Student: The target is an acetyltransferase, or possibly one domain of it: MGKLLGRLLRVLAWLAPIYQFRASVYRKCGVKIGKGVYMGYLVMIDGEYPEFIEIHDWASIGPGVKIMAHSGASPYHQRRRIFHEGPKKVVIGRGAWLAAGATILPGVTVGEGAIVAAGAVVGKDVQPLSLVAGNPARMIQKLEPKKD

The starting minibinder is: MSAMEQFKKEHAELMSRIDNDEGSSLELLLDVFALVAKYQDEVGNNPEYPEEFNERSSEVNDRFLDNLERRLQ

Predicted structure:
């Protein structure tokens, strides 16, 4: 019963017109979400292990972003015991920006203020104040505040 | 009255309606959406107020979702 309600609420989050409401739904579902988090449309956050995902204050989650805490094997592989992985914690650091369509794989920490470029697939930790891009994602440059 | 003061007043009224079950779940949901949408440009996107606006928006969203969960149990 709790899982069905959580699944229904996630559909509501996909379509809700207010980003604060989309974030509130995932928080209600068990994702640890800090204050000021922007949540775009059609964000997919791991439905089986939401408690393994932390999104810290001021992070910006672009539309179509996918955040996964686990990799489920296909029925074929599960039946044959070929692939077994448990959930791994994912952390989206304070003020990090996940641009549209990025994918965050299990076990990744995205450092404070890092930028994950649109469509990137991130399988390794991202250093704070770094821009990463591509599939697999790799560091493009460090981000430095401009001097006044 | 400033836009932020108007938002706070309407926010408090909607919080009270949710707490007192004044309206169907659909009516309350649409009112939550309307409240935040009405003030997003003037208050939410104003650099002077954005933290408080987002915090209050999250508060009314959470209160509605808690109410919805109770009604569905």

Where do they meet?

Tutor: The binder's second and third helices cover a largely helical site. The target offers nonpolar L5, L12, A16, P17, I18, F21 and V25, polar Y19, Q20 and S24, and positively charged R27 and K28. All structures and outcomes here are computed, with nothing measured in a lab. Each variant is compared with the reference, the best design so far.

Student: Which way does L29M shift affinity?

Tutor: Neither way; predicted affinity is about unchanged. Binder L29 lies against target L12 and F21, while the similarly greasy methionine keeps only L12. The starting design remains the reference.

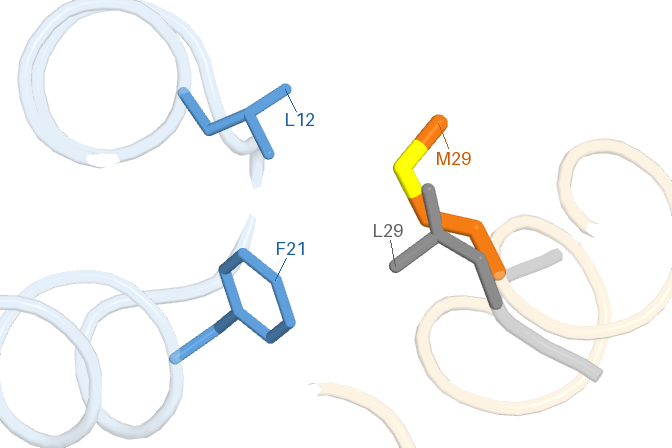
L29M near target L12 and F21, with the old side chain gray, the new one orange and target residues blue. In every panel, a dashed line is a polar contact in that particular model; the text goes by what most predictions agree on, which may be fewer bonds.

Student: After N54D and S57A, does the binder hold on more or less avidly?

Tutor: More avidly, the prediction says, so both swaps are kept. Binder D54 retains the hydrogen bonds to target Y19 and Q20 and now also rests against Y19. A57 touches Q20 as serine did, and binder E69 gains contact with target M1. Aspartate may accept those bonds better, and alanine suits helices, but their contributions can't be separated.

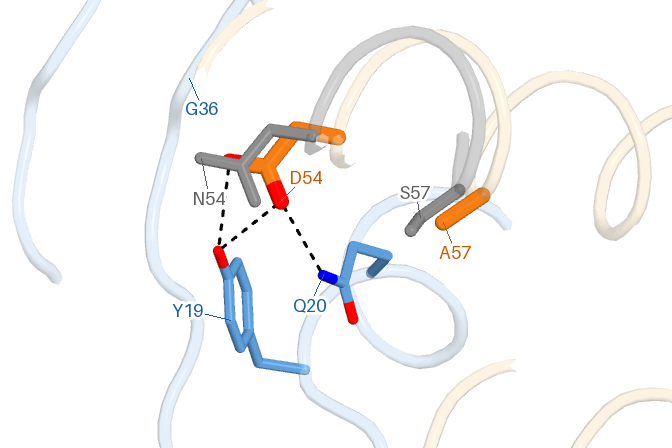
N54D and S57A with target Y19, Q20 and G36.

Student: I'm worried Q40R with N61S might wreck binding. Should I be?

Tutor: No, binding is predicted to improve, and both join the reference. Yet binder position 40 loses its hydrogen bond to target Q20, and position 61 loses one to Q20's backbone while still touching F21. The contacts don't explain the gain.

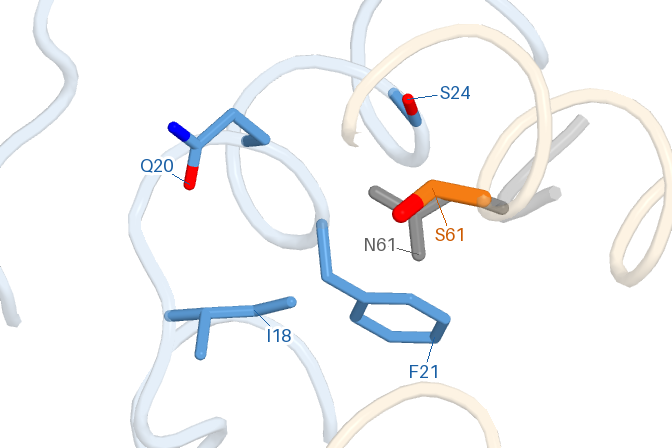
N61S with target I18, Q20, F21 and S24.

Student: Where do L65Q, D66W and E69M send affinity?

Tutor: Sharply downward in the prediction, with no reliable bound arrangement, so they are dropped. Binder L65 sits among target F21, S24, V25 and K28, while D66 and E69 form salt bridges with K28. Making that leucine polar while removing both charges plausibly undoes the whole patch.

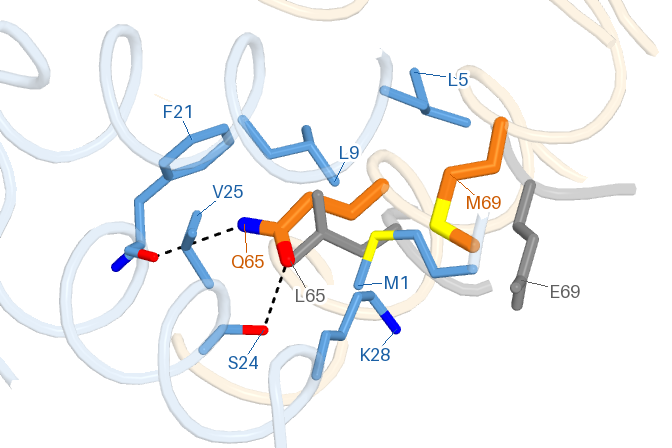
L65Q and E69M with target M1, L5, L9, F21, S24, V25 and K28.

Student: Is binding more or less avid after L29M with D66Q?

Tutor: Apparently neither; modelled binding is about the same, and the reference stands. Binder M29 keeps target F21 this time and loses L12. Q66 only grazes target K28, which binder L65 also lets go, while D54 gains a hydrogen bond to target G36's backbone. D66's salt bridge seems dispensable here.

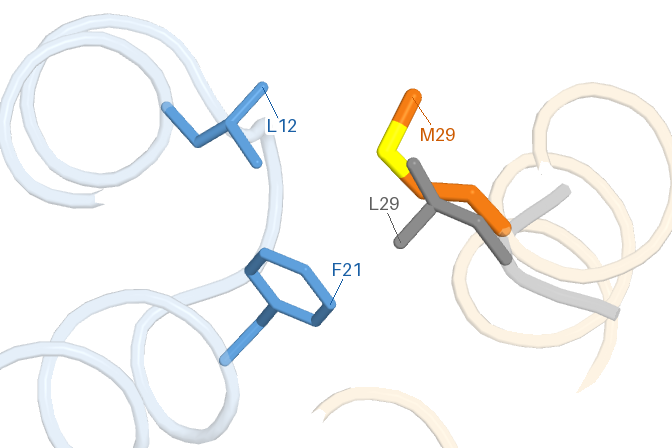
L29M with target L12 and F21.

Student: Should I worry about A37L?

Tutor: No, it is predicted to enhance binding, and it enters the reference. The binder's alanine makes no lasting target contact, whereas leucine reaches from helix 2 to target P17 and I18. Covering more nonpolar surface is the likely benefit.

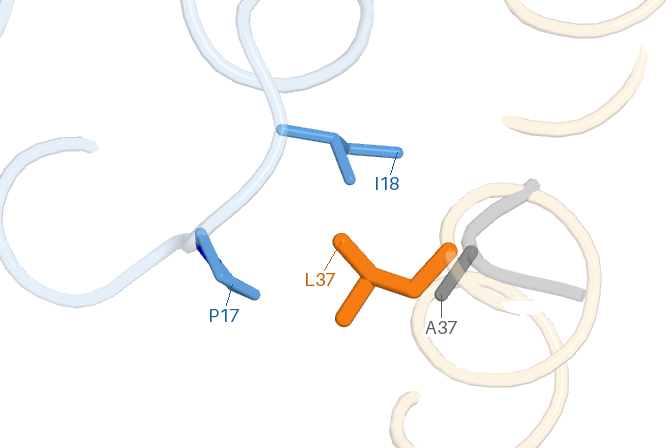
A37L with target P17 and I18.

Student: In which direction do F53M and D62E move affinity?

Tutor: Downward; affinity is expected to drop, so neither stays. Binder F53 brushes target Q20, and methionine has no steady contact. E62 keeps the salt bridge to target R27 but merely touches S24, where D62 makes a hydrogen bond. Glutamate may be too long for that bond, though F53M could also be responsible.

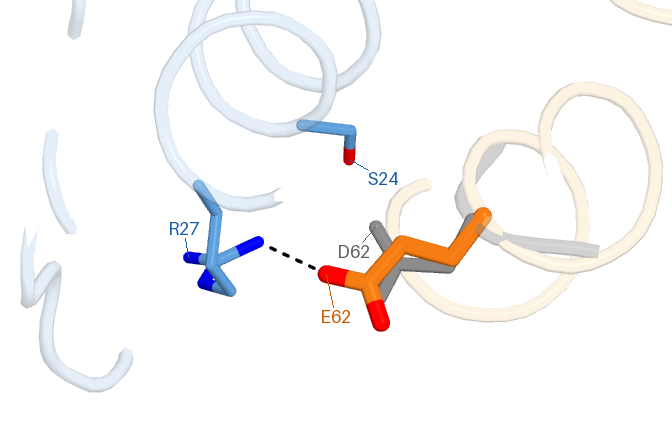
D62E with target S24 and R27.

Student: More avid or less, after L29F and R40L?

Tutor: Far less, by prediction, so both are discarded. Binder F29 still meets target L12 and F21, while L40 loses arginine's faint contacts with target P17, I18 and Y19. Such small contact changes hardly explain the fall, and either swap could cause it.

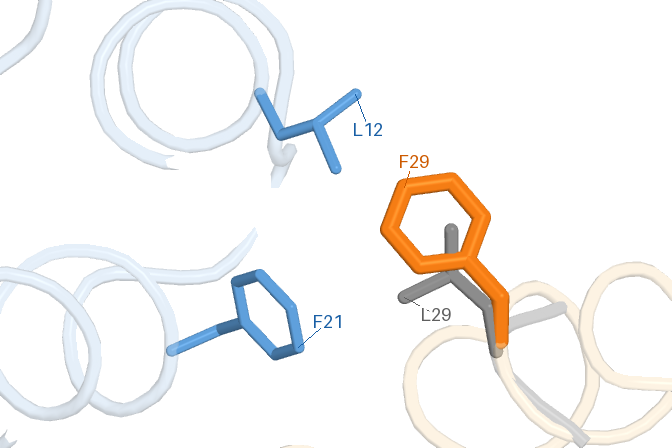
L29F with target L12 and F21.

Student: Could V32M, E51D and S61E wreck binding?

Tutor: Yes, predicted binding is much worse, with no convincing complex, and the reference holds. Binder V32 skims target I18, E51 pairs with target K35 and leans on W58, and S61 touches target F21. A longer, charged residue beside that ring may fit badly, but any of these swaps could contribute.

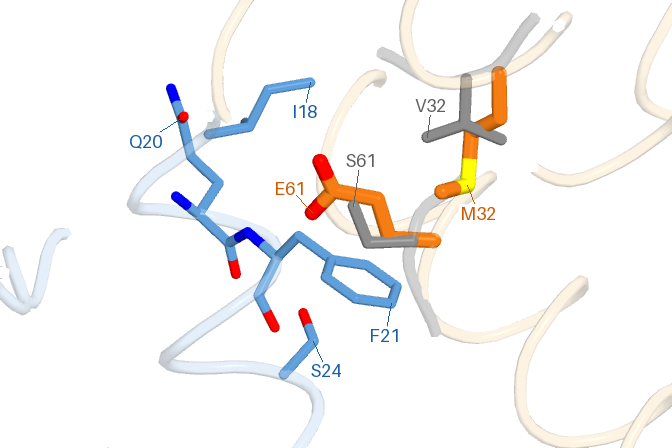
S61E and V32M with target I18, Q20, F21 and S24.

Student: Which way does affinity go with F33V?

Tutor: Down, in the prediction, so phenylalanine stays. Binder F33 spans target A16, P17, I18 and F21, while valine reaches only P17. New contacts from binder L68 to target L9 and from E69 to target M1 evidently don't compensate.

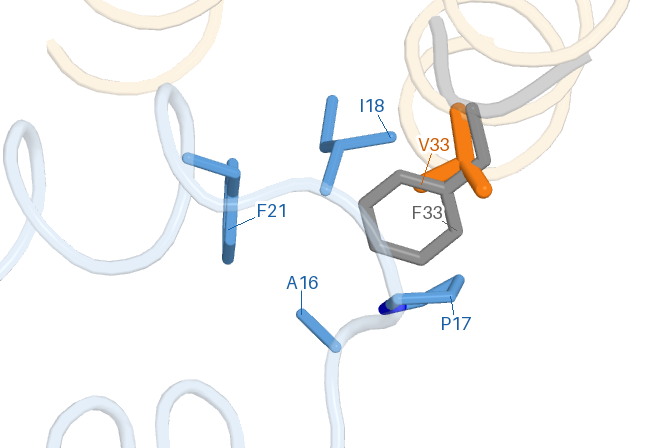
F33V with target A16, P17, I18 and F21.

Student: Does F33L bind more or less avidly?

Tutor: Less avidly, the model suggests, and it too is set aside. Leucine holds target P17, I18 and F21 but misses A16. Both smaller replacements fall short, suggesting this patch prefers the broad aromatic ring.

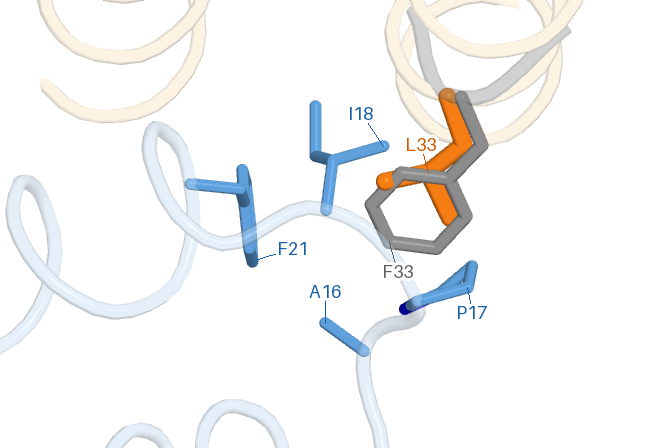
F33L with target A16, P17, I18 and F21.

Student: Should I be concerned about F33L together with E51Y?

Tutor: Yes, binding is predicted to worsen, so the reference is unchanged. Binder L33 again misses target A16, and Y51 keeps target W58 but gives up the K35 salt bridge. Since F33L already hurts alone, the tyrosine's own effect is unclear.

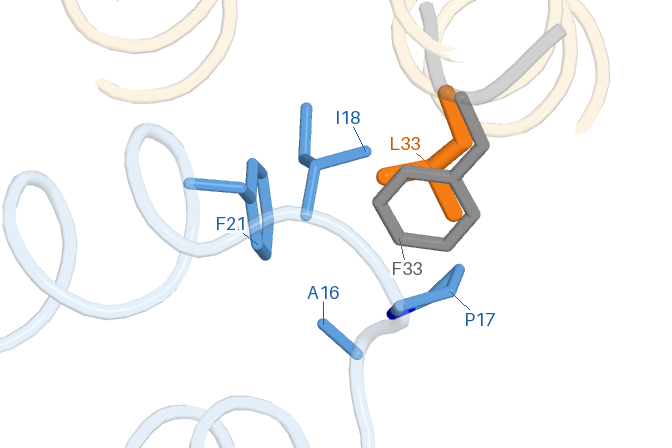
F33L with target A16, P17, I18 and F21.

Student: How do L29Y and A57M shift affinity?

Tutor: Steeply downward, as computed, and neither is kept. Binder Y29 retains target F21 but loses L12, and M57 still touches target Q20. Binder L37 also comes away from target P17 and I18, hinting that added bulk at either position displaces helix 2.

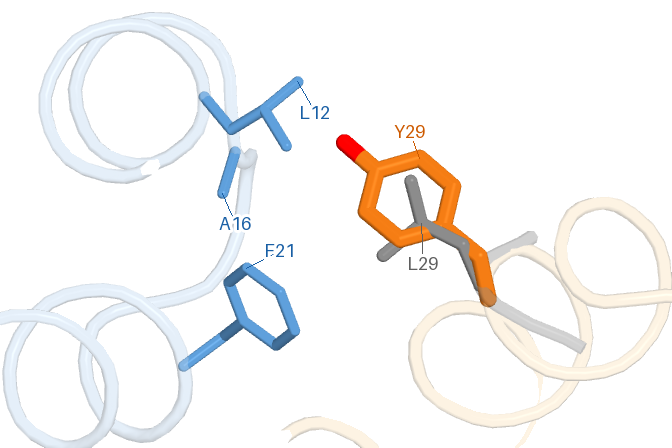
L29Y with target L12, A16 and F21.

Student: After F64Y and E69Q, is binding more or less avid?

Tutor: Neither, it seems; predicted binding is similar, and the reference stays. Binder Y64 lies against target F21 as phenylalanine does. Q69 still touches target K28, trading the salt bridge for a hydrogen bond, so a neutral polar partner may suffice there.

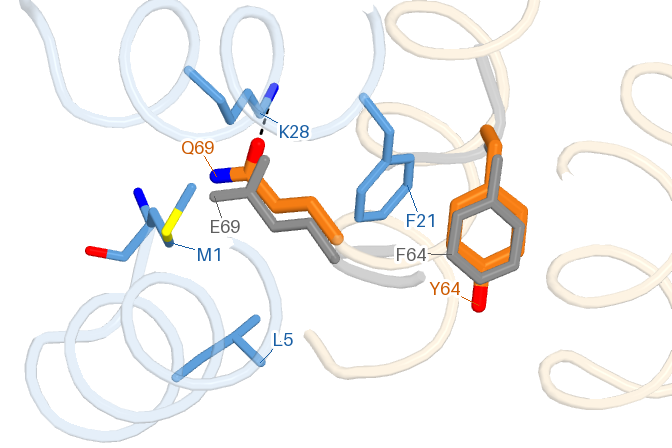
E69Q and F64Y with target M1, L5, F21 and K28.

Student: Might L37V, L65H and E69D wreck binding?

Tutor: Yes, binding is predicted to be far worse, with no trustworthy placement, so none is kept. Shorter side chains could pull binder position 37 away from target P17 and I18, and 69 away from K28. Polar histidine replaces binder L65, which nestles among target L9, F21, S24, V25 and K28. Both variants that put a polar residue there fare badly, though neither isolates that swap.

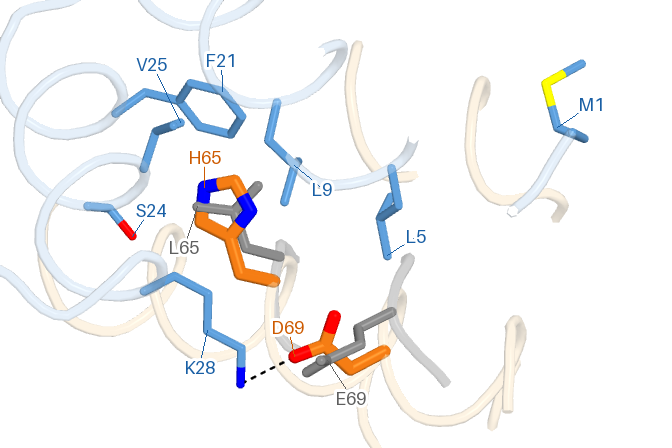
L65H and E69D with target M1, L5, L9, F21, S24, V25 and K28.

Student: What direction does affinity take with K9Q, E48K and L72W?

Tutor: Upward; affinity is predicted to rise, and all three join the reference. Binder positions 9 and 48 have no steady target contact before or after. W72 extends leucine's contact with target L5 to L4, and binder E69 gains a hydrogen bond to target M1's backbone. Tryptophan's broad nonpolar face is a plausible cause, though it isn't tested alone.

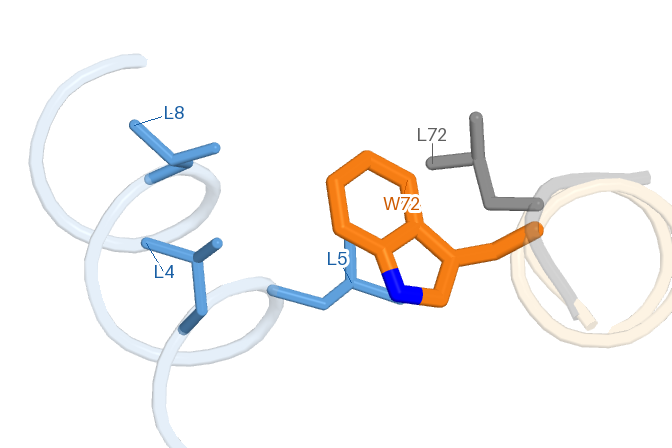
L72W with target L4, L5 and L8.

Student: Which design is best overall?

Tutor: The one carrying K9Q, A37L, Q40R, E48K, N54D, S57A, N61S and L72W, predicted to bind far better than the start: MSAMEQFKQEHAELMSRIDNDEGSSLELLLDVFALVLKYRDEVGNNPKYPEEFDERASEVSDRFLDNLERRWQ

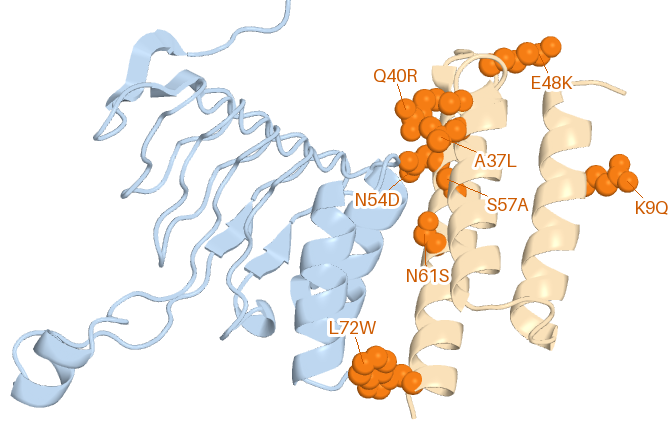
The final complex, with the target pale blue, the binder pale orange and side chains that differ from the start as orange spheres.

Student: So what does this target want from a binder?

Tutor: The predictions favor broad nonpolar coverage of the target's A16, P17, I18 and F21, with phenylalanine at binder 33 and leucine at 37 the best-supported choices. They also favor leucine at 65 against target F21 and V25, and probably tryptophan at 72 over target L4 and L5. Position 29 takes leucine or methionine, and 64 appears to take phenylalanine or tyrosine.

Among polar contacts, the favored design has binder D54 bonding to target Y19 and Q20, D62 serving target S24 and R27, and D66 and E69 facing target K28, where either can apparently become glutamine.

Avoid shrinking binder F33. Be wary of polar residues at 65, aromatics at 29, long side chains at 57 or 61, and removing both of K28's polar partners, though those warnings rest on combined swaps.